# Editing a nanobody against a Mesorhizobium RelE/ParE family toxin

A helical tryptophan, touched by all three CDR loops of the starting nanobody, was the landmark of this site. The target was a type II toxin-antitoxin system RelE/ParE family toxin from an unclassified Mesorhizobium, possibly one domain of it. All structures and outcomes here reflect a computed view of the interface, and none was measured in a laboratory.

Target sequence: MEHEVVFHPQAKVELEELYEHISERASPAIAWSFVAGIRDHCRSLSTFPARGTERTEIKPGLRIVGYRRTVSIAFAVENERVLILGIFYGGRNITPELFEERR

Starting nanobody: QVQLVESGGGLVQAGGSLRLSCAASGRTDTLEPMGWFRQAQGKEREFVATIFSKSGSTYYTNSVKGRFTISRDDATNTVYLQMNSLKPEDTAIYYCAARTIFTVKTGFEPDGFDYWGQGTQVTVSS

Structure prediction before any mutation:
């Protein structure tokens, strides 16, 4: 069974902001490689979506997977899709408030 | 913002050749892939070819394999479609399209592409 992977608009914004952040501090080439890797990791959830750690205490149905130990990808597995709810860089605290308007 | 501008369309006899160009300008560093779609009168826009700039990988719809070649000049952010052995059924408006690295959707359906050119007409007479 294959799930369609979809970005919540705020997750797409977070990915765009990460690209700009790395591009400014390192280079466009490094930013490109890193961001494309995150996106490809998100795409891989289409076939094996029941990955990562369930974090029901933050939001019912929420799962989190890591990418290269520096990025947390928050997502929910719905009917026939995987909704990417957030992309968080560094040691950012992932709190319920982050998801109040993400559904 | 990204702007895509096509050129190279025109009228050609069956069996002939044309080369389409698509110049990308603006914030082009995030585009992957770029490619071509076409729309014949009365039909839906259909995938023709794409090129992935990082890997160099190319993909073609079955009806153009062996006749069309897509290529890219990274220095000028320009993608080309060399169309050989043209047939009347190749007659269409050809559109350049691009996807960003921020788009998770895969495949070569039109709704997976973020930027589009205005189109260039290709007419193949018998």
């Amino acid at each position: 069974m294959e799930h369609e992977v979809v970005f919540h608009p705020q997750a797409k914004v977070e990915l765009e902001e990460l690209y700009e952040h790395i591009s400014e501090r390192a280079s466009p080439a490094i930013a490109w490689s890193f961001v494309a890797g995150i996106r490809d990791h998100c795409r891989s959830l289409s076939t094996f979506p029941a990955r990562g750690t369930e974090r029901t205490e933050i939001k019912p149905g929420l799962r989190i997977v890591g990418y290269r130990r520096t990025v947390s990808i928050a997502f929910a597995v719905e009917n026939e899709r995987v909704l990417i709810l957030g992309i968080f860089y560094g040691g950012r605290n992932i709190t319920p408030e982050l998801f109040e308007e993400r559904r | 913002q990204v702007q895509l501008v096509e050129s190279g369309g025109g009228l050609v006899q069956a069996g002939g050749s044309l080369r389409l160009s698509c110049a990308a300008s603006g914030r082009t560093d995030t585009l992957e892939p770029m490619g071509w779609f076409r729309q014949a009168q009365g039909k839906e826009r259909e995938f023709v070819a794409t090129i992935f700039s990082k890997s160099g990988s190319t993909y073609y719809t079955n009806s153009v394999k062996g006749r069309f070649t897509i290529s890219r000049d990274d220095a000028t952010n320009t993608v080309y479609l060399q169309m050989n052995s043209l047939k009347p059924e190749d007659t269409a408006i050809y559109y350049c399209a691009a996807r960003t690295i921020f788009t998770v959707k895969t495949g070569f359906e039109p709704d997976g592409f973020d930027y589009w050119g205005q189109g260039t007409q290709v007419t193949v007479s018998s």

Numbering is sequential along each chain and follows no antibody scheme. The tryptophan, target W32, lay on a helical face with Y19 and V35. Binder CDR1 met target Y19, E20 and W32, and CDR2 touched W32. CDR3 ran across the helices, past target R43, to the strand carrying E4 through F7. Each candidate was made from the running best and compared with it.

## K to L at position 54 and V to Y at position 104

The predicted effect of these two edits on binding was a large reduction. Binder K54 in CDR2 had packed on target W32, while binder V104 in CDR3 had nestled among target V5, V6, F7, R39 and R43. The candidate had no reliable pose. Tyrosine may have been too bulky for that recess, although the edits could not be separated.

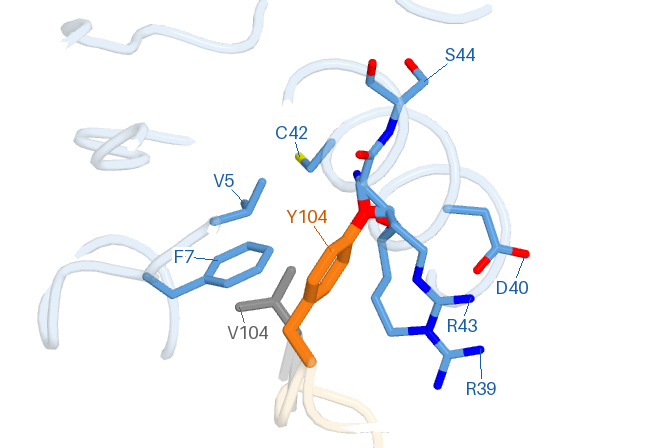
V to Y at position 104 near target V5, F7, R39 and R43, with the old side chain gray, the new one orange and target residues blue. These views use one predicted model apiece and draw its polar contacts as dashes; the text counts only contacts that most of the models share.

## T to Q at position 103

The binder with this CDR3 edit was predicted to outbind the running best. Threonine and glutamine both hydrogen-bonded to target R43 through the backbone, so the contacts did not explain the gain. Q103 was carried forward.

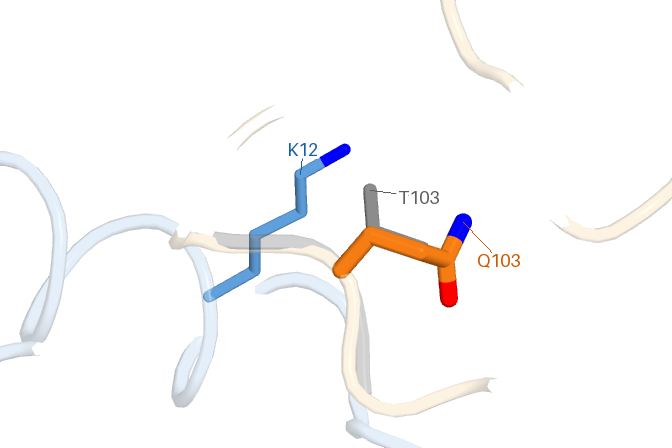
T to Q at position 103, with target K12.

## T to W at position 30, E to V at 32, K to L at 54 and V to E at 104

With these edits, the binder ended up binding far worse in the prediction, and its placement was uncertain. Binder T30 in CDR1 had rested on target Y19, and binder E32 and K54 on target W32. Glutamate at 104 would have pressed a charge against the target's nonpolar V5 and F7, one plausible cost among several.

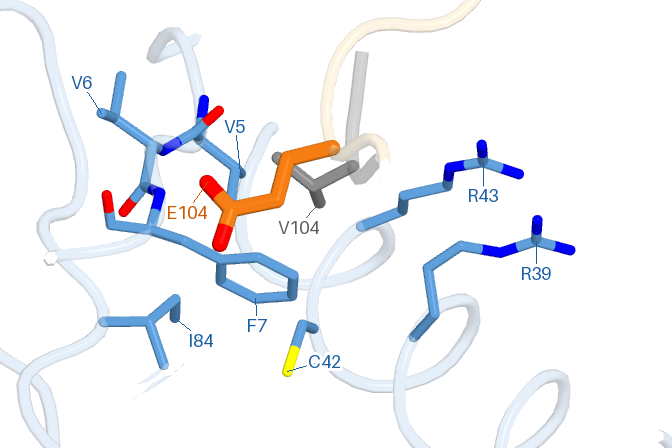
V to E at position 104, laid onto the earlier pose, with target V5, V6, F7 and R43.

## F to Y at position 102 and T to Y at position 106

The computed effect of this CDR3 pair was a reduction in binding. Binder Y102 kept the phenylalanine's contacts with target K12, L15, E16, Y19 and V35, and binder Y106 still lay against target R43. Binder D29 gained a backbone hydrogen bond to target Y19, while binder V104 lost touch with target V6. These small shifts implicated neither tyrosine in particular.

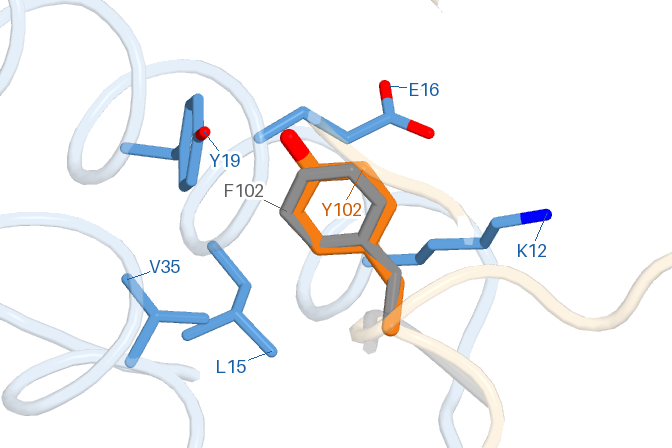
F to Y at position 102, with target K12, L15, E16, Y19 and V35.

## K to V at position 54

The binder with this CDR2 edit was predicted to underperform the running best. Lysine had lain against target W32, whereas valine made no lasting contact. A long, positively charged side chain can stretch across an aromatic face, and valine was probably too short to reach it.

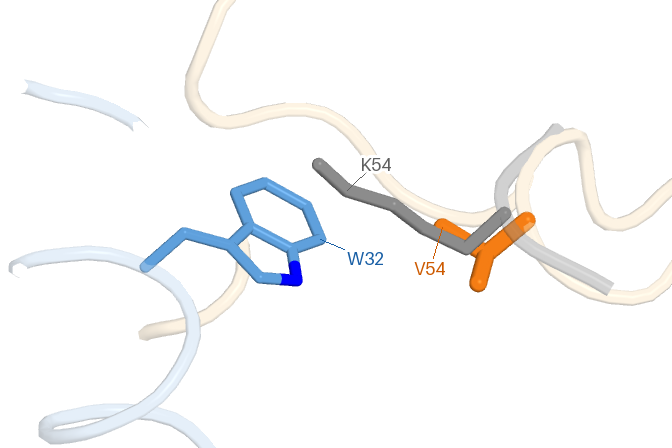
K to V at position 54, with target W32.

## T to M at position 30, E to I at 32, I to S at 101 and V to E at 104

This candidate ended up with far weaker predicted binding and no dependable pose. Binder I101 in CDR3 had covered target W32 and V35, which a small, polar serine would do poorly. Glutamate again faced the nonpolar strand, and the CDR1 contacts with target Y19 and W32 were altered too, so the cause remained open.

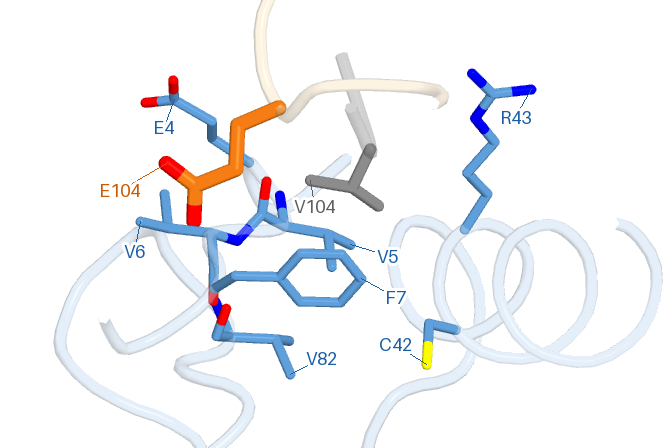
V to E at position 104, laid onto the earlier pose, with target V5, V6, F7 and R43.

## I to L at position 101 and F to M at position 102

The modelled effect of these CDR3 edits was a reduction in binding. Binder L101 added contacts with target Y19 and A36 and a backbone hydrogen bond to target R39. Binder M102 kept target L15, E16 and Y19 but lost K12 and V35, and binder V104 slipped from target V6. Losing the broad aromatic ring may have outweighed the new contacts.

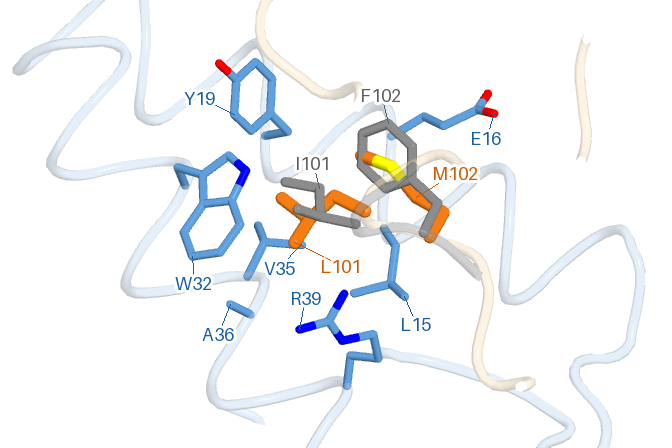
I to L at position 101 and F to M at position 102, with target L15, Y19, W32, V35 and R39.

## D to N at position 29, I to V at 101, F to V at 102 and V to I at 104

The binder with these edits was expected to bind less well than the running best. In CDR1, N29 exchanged the aspartate's hydrogen bond to target Y19 for contact with target P28. Binder V101 gained target A36 and a backbone hydrogen bond to R39, but binder V102 no longer reached target Y19 or V35. Binder I104 traded target V6 for C42, and binder K105 lost its backbone bond to target R43. Any of these losses could have contributed.

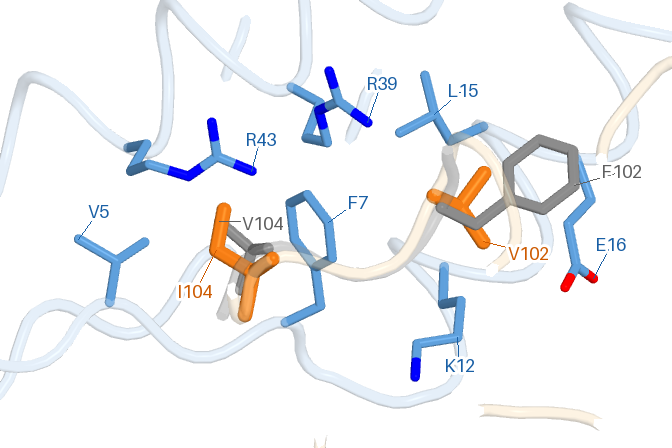
F to V at position 102 and V to I at position 104, with target V5, F7, L15 and R43.

## T to M at position 30, R to Q at 99, F to H at 102 and T to E at 106

Here the binder ended up binding far worse in the model, which could not place it with confidence. In principle, Q99 removed a CDR3 positive charge near target R43, and E106 offered that arginine a partner. Any such benefit was perhaps outweighed by setting polar histidine against target L15 and V35, or by altering binder T30's contact with target Y19.

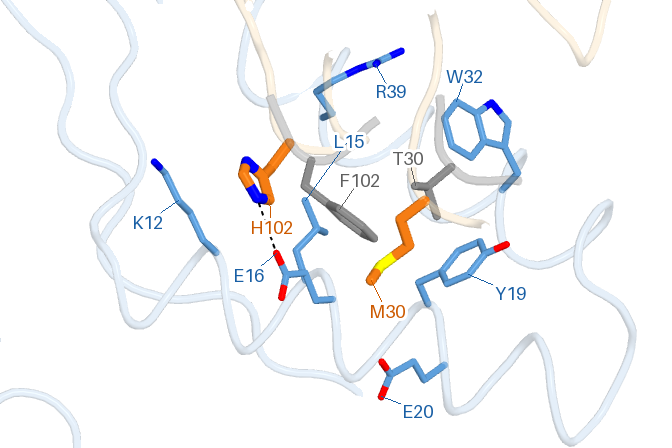
T to M at position 30 and F to H at position 102, with target L15, E16, Y19 and W32.

## D to E at position 29, I to F at 101, F to I at 102 and Q to P at 103

The predicted effect of these edits was a large reduction in binding, with no settled pose. Swapping binder residues 101 and 102 preserved hydrophobicity but changed the shape presented to the target helices. Proline lacks an amide hydrogen and may have distorted the backbone that had bonded to target R43. The lengthened residue 29 might also have missed target Y19.

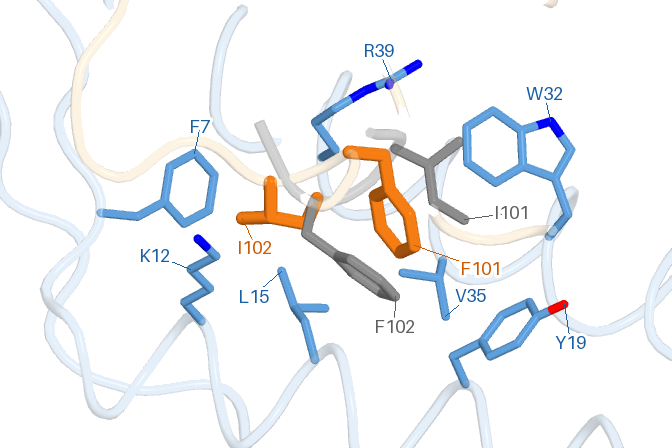
I to F at position 101 and F to I at position 102, with target L15, Y19, W32 and V35.

## T to Y at position 106

The binder with this CDR3 edit alone was predicted to fall short of the running best. Both residues packed against target R43, leaving the loss unexplained by contacts. This edit could therefore have accounted for the earlier double-tyrosine result, so Y102 remained unjudged.

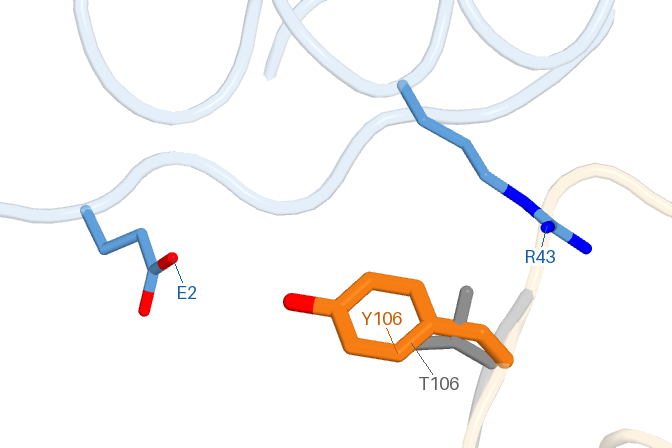
T to Y at position 106, with target E2 and R43.

## R to Y at position 27, D to E at 29, F to L at 102 and K to L at 105

With these edits, computed binding ended up far worse and no trustworthy pose emerged. Binder R27 in CDR1 and K105 in CDR3 had formed salt bridges with target E20 and E4, respectively, which neutral side chains could not replace. The ring at 102 was removed and the hydrogen-bonding residue 29 altered as well, so the salt bridges were only a possible explanation.

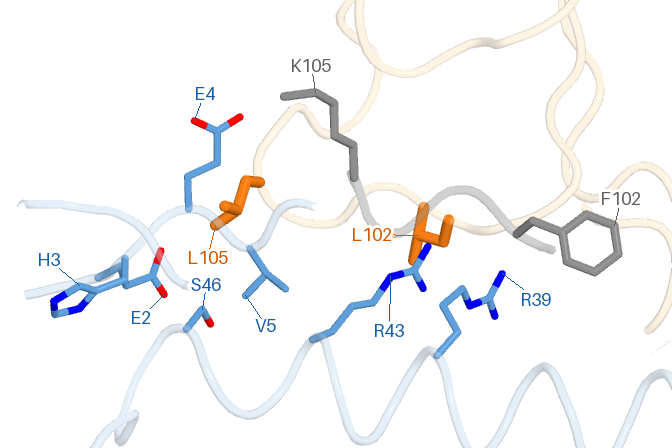
F to L at position 102 and K to L at position 105, laid onto the earlier pose, with target E4, R39 and R43.

## D to Y at position 114

The predicted effect of this CDR3 edit on binding was a reduction. Both residues only grazed target K12, and binder V104 gained contact with target R39. The contacts offered no clear reason, though aspartate may have supplied a longer-range attraction to the lysine.

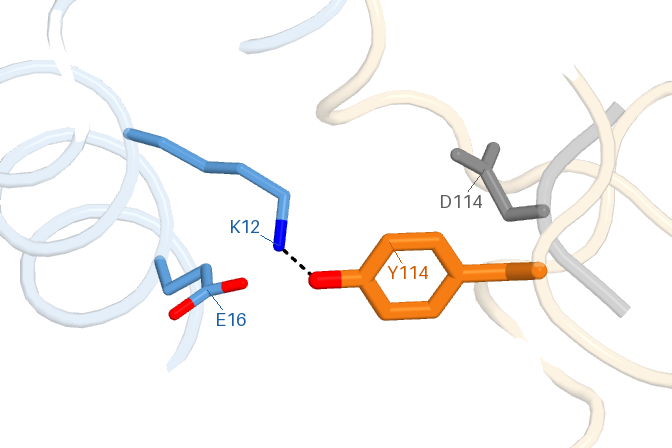
D to Y at position 114, with target K12 and E16.

## T to P at position 106

The binder with this CDR3 edit underperformed the running best in the prediction. Proline kept the contact with target R43, and binder V104 again picked up target R39. Since no contact was lost, a constrained loop backbone was only a tentative explanation.

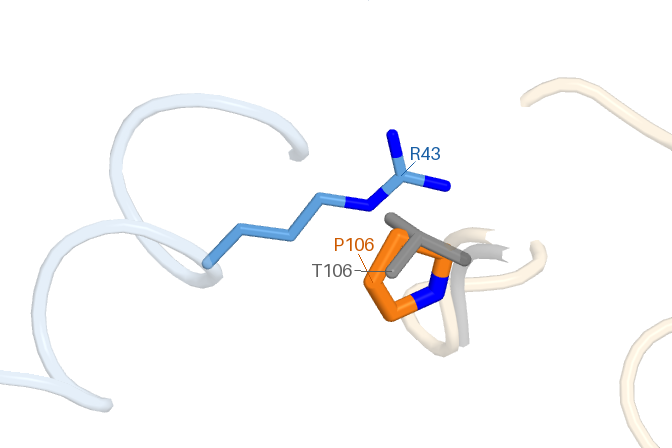
T to P at position 106, with target R43.

## T to I at position 30 and V to L at position 104

With this pair, the binder ended up with better predicted binding. Binder I30 kept the CDR1 contact with target Y19, and binder D29 gained a backbone hydrogen bond to that tyrosine. Binder L104 retained target V5, V6 and F7 and the backbone bond to R43, but no longer packed on R43. Binder R99 was no longer close to that like charge, and binder F102 lost target K12. Added nonpolar surface may have helped at either position, and both edits were carried forward.

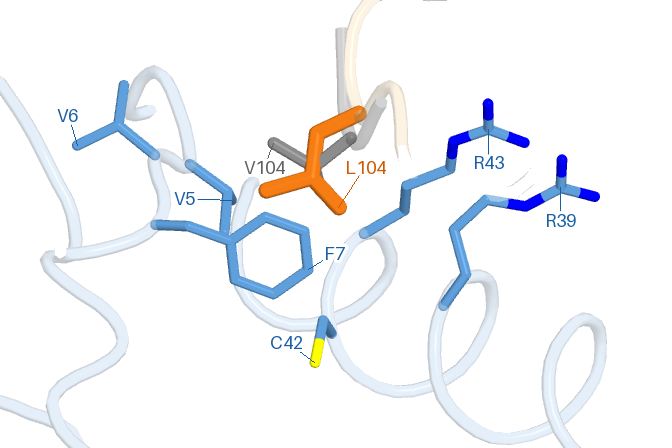
V to L at position 104, with target V5, V6, F7 and R43.

## T to R at position 106

The computed effect of this CDR3 edit on binding was neutral. Arginine packed on target R43 as threonine had, while bringing a like charge close. Its flexibility may have let it adapt where tyrosine and proline could not. The running best kept T106.

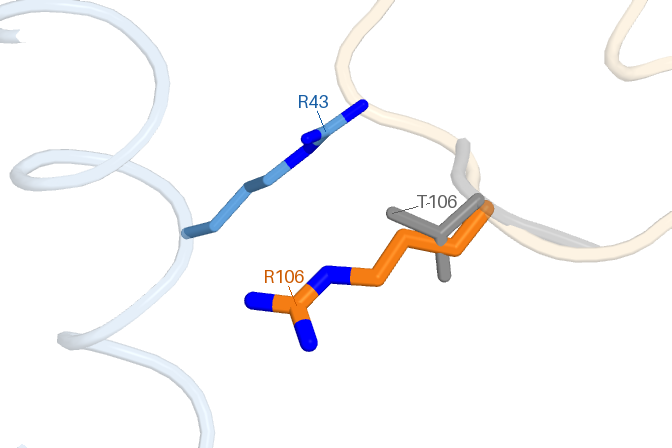
T to R at position 106, with target R43.

## R to Y at position 27, I to V at 30, E to R at 32 and I to T at 101

The binder with these edits was predicted to trail the running best by a wide margin and lacked a reliable pose. Tyrosine could not maintain the salt bridge to target E20, and valine offered target Y19 less surface. Binder R32 reversed a charge beside target W32, and binder T101 brought a hydroxyl to the patch of target Y19, W32, V35 and A36. Their separate costs were unknown.

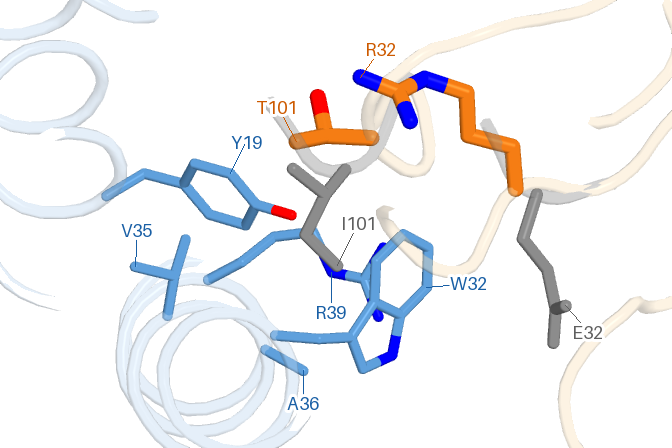
E to R at position 32 and I to T at position 101, laid onto the earlier pose, with target Y19, W32, V35 and R39.

## P to A at position 33, K to R at 54, I to V at 101 and T to R at 106

With these edits, the binder ended up binding better in the prediction, and all four were kept. Binder R54 still lay on target W32, and R106 on target R43. Binder V101 gave up target Y19, kept W32, V35 and A36, and gained a backbone hydrogen bond to R39.

Neither residue at CDR1 position 33 made steady target contact. Nearby, however, binder L31 gained a backbone hydrogen bond to target W32 and binder E32 a salt bridge with target R39, suggesting that removing proline let the loop settle. Binder R99 returned close to target R43. No edit could take sole credit, and R106 had been neutral alone.

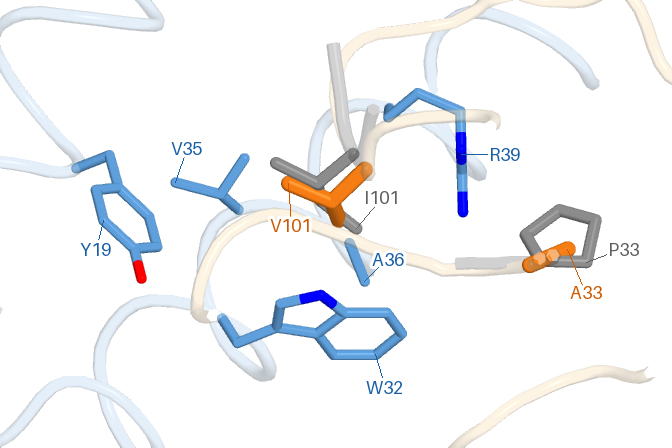
P to A at position 33 and I to V at position 101, with target W32, V35, A36 and R39.

## The resulting design

That candidate was the overall best, with a confidently modelled interface and far better predicted binding than the start. It carried I30, A33, R54, V101, Q103, L104 and R106.

Final nanobody: QVQLVESGGGLVQAGGSLRLSCAASGRTDILEAMGWFRQAQGKEREFVATIFSRSGSTYYTNSVKGRFTISRDDATNTVYLQMNSLKPEDTAIYYCAARTVFQLKRGFEPDGFDYWGQGTQVTVSS

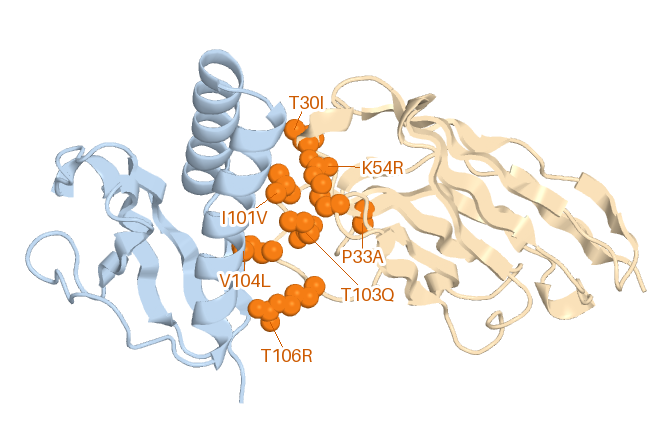
The whole final complex, with the target pale blue, the binder pale orange and side chains that differ from the start as orange spheres.

## What the target asked of a binder

The predictions favored a largely nonpolar CDR3 core: valine or isoleucine at 101 against target W32 and V35, phenylalanine at 102 against target L15, Y19 and V35, and leucine or valine at 104 against target V5 to F7. The backbone of binder residues 101 and 103 to 105 bonded to target R39 or R43, and glutamine was preferred over threonine at 103.

Around that core, the favored design placed binder D29 and I30 on target Y19 and a long, basic residue 54 on target W32. Binder R27, E32 and K105 paired with target E20, R39 and E4, respectively. Like charges near target R43 were tolerated.

Single edits argued against valine at 54, tyrosine or proline at 106, and tyrosine at 114. The predictions also disfavored polar residues at 101, glutamate or tyrosine at 104, proline at 103, replacing F102 and removing the salt bridges, although these changes were only seen alongside other edits.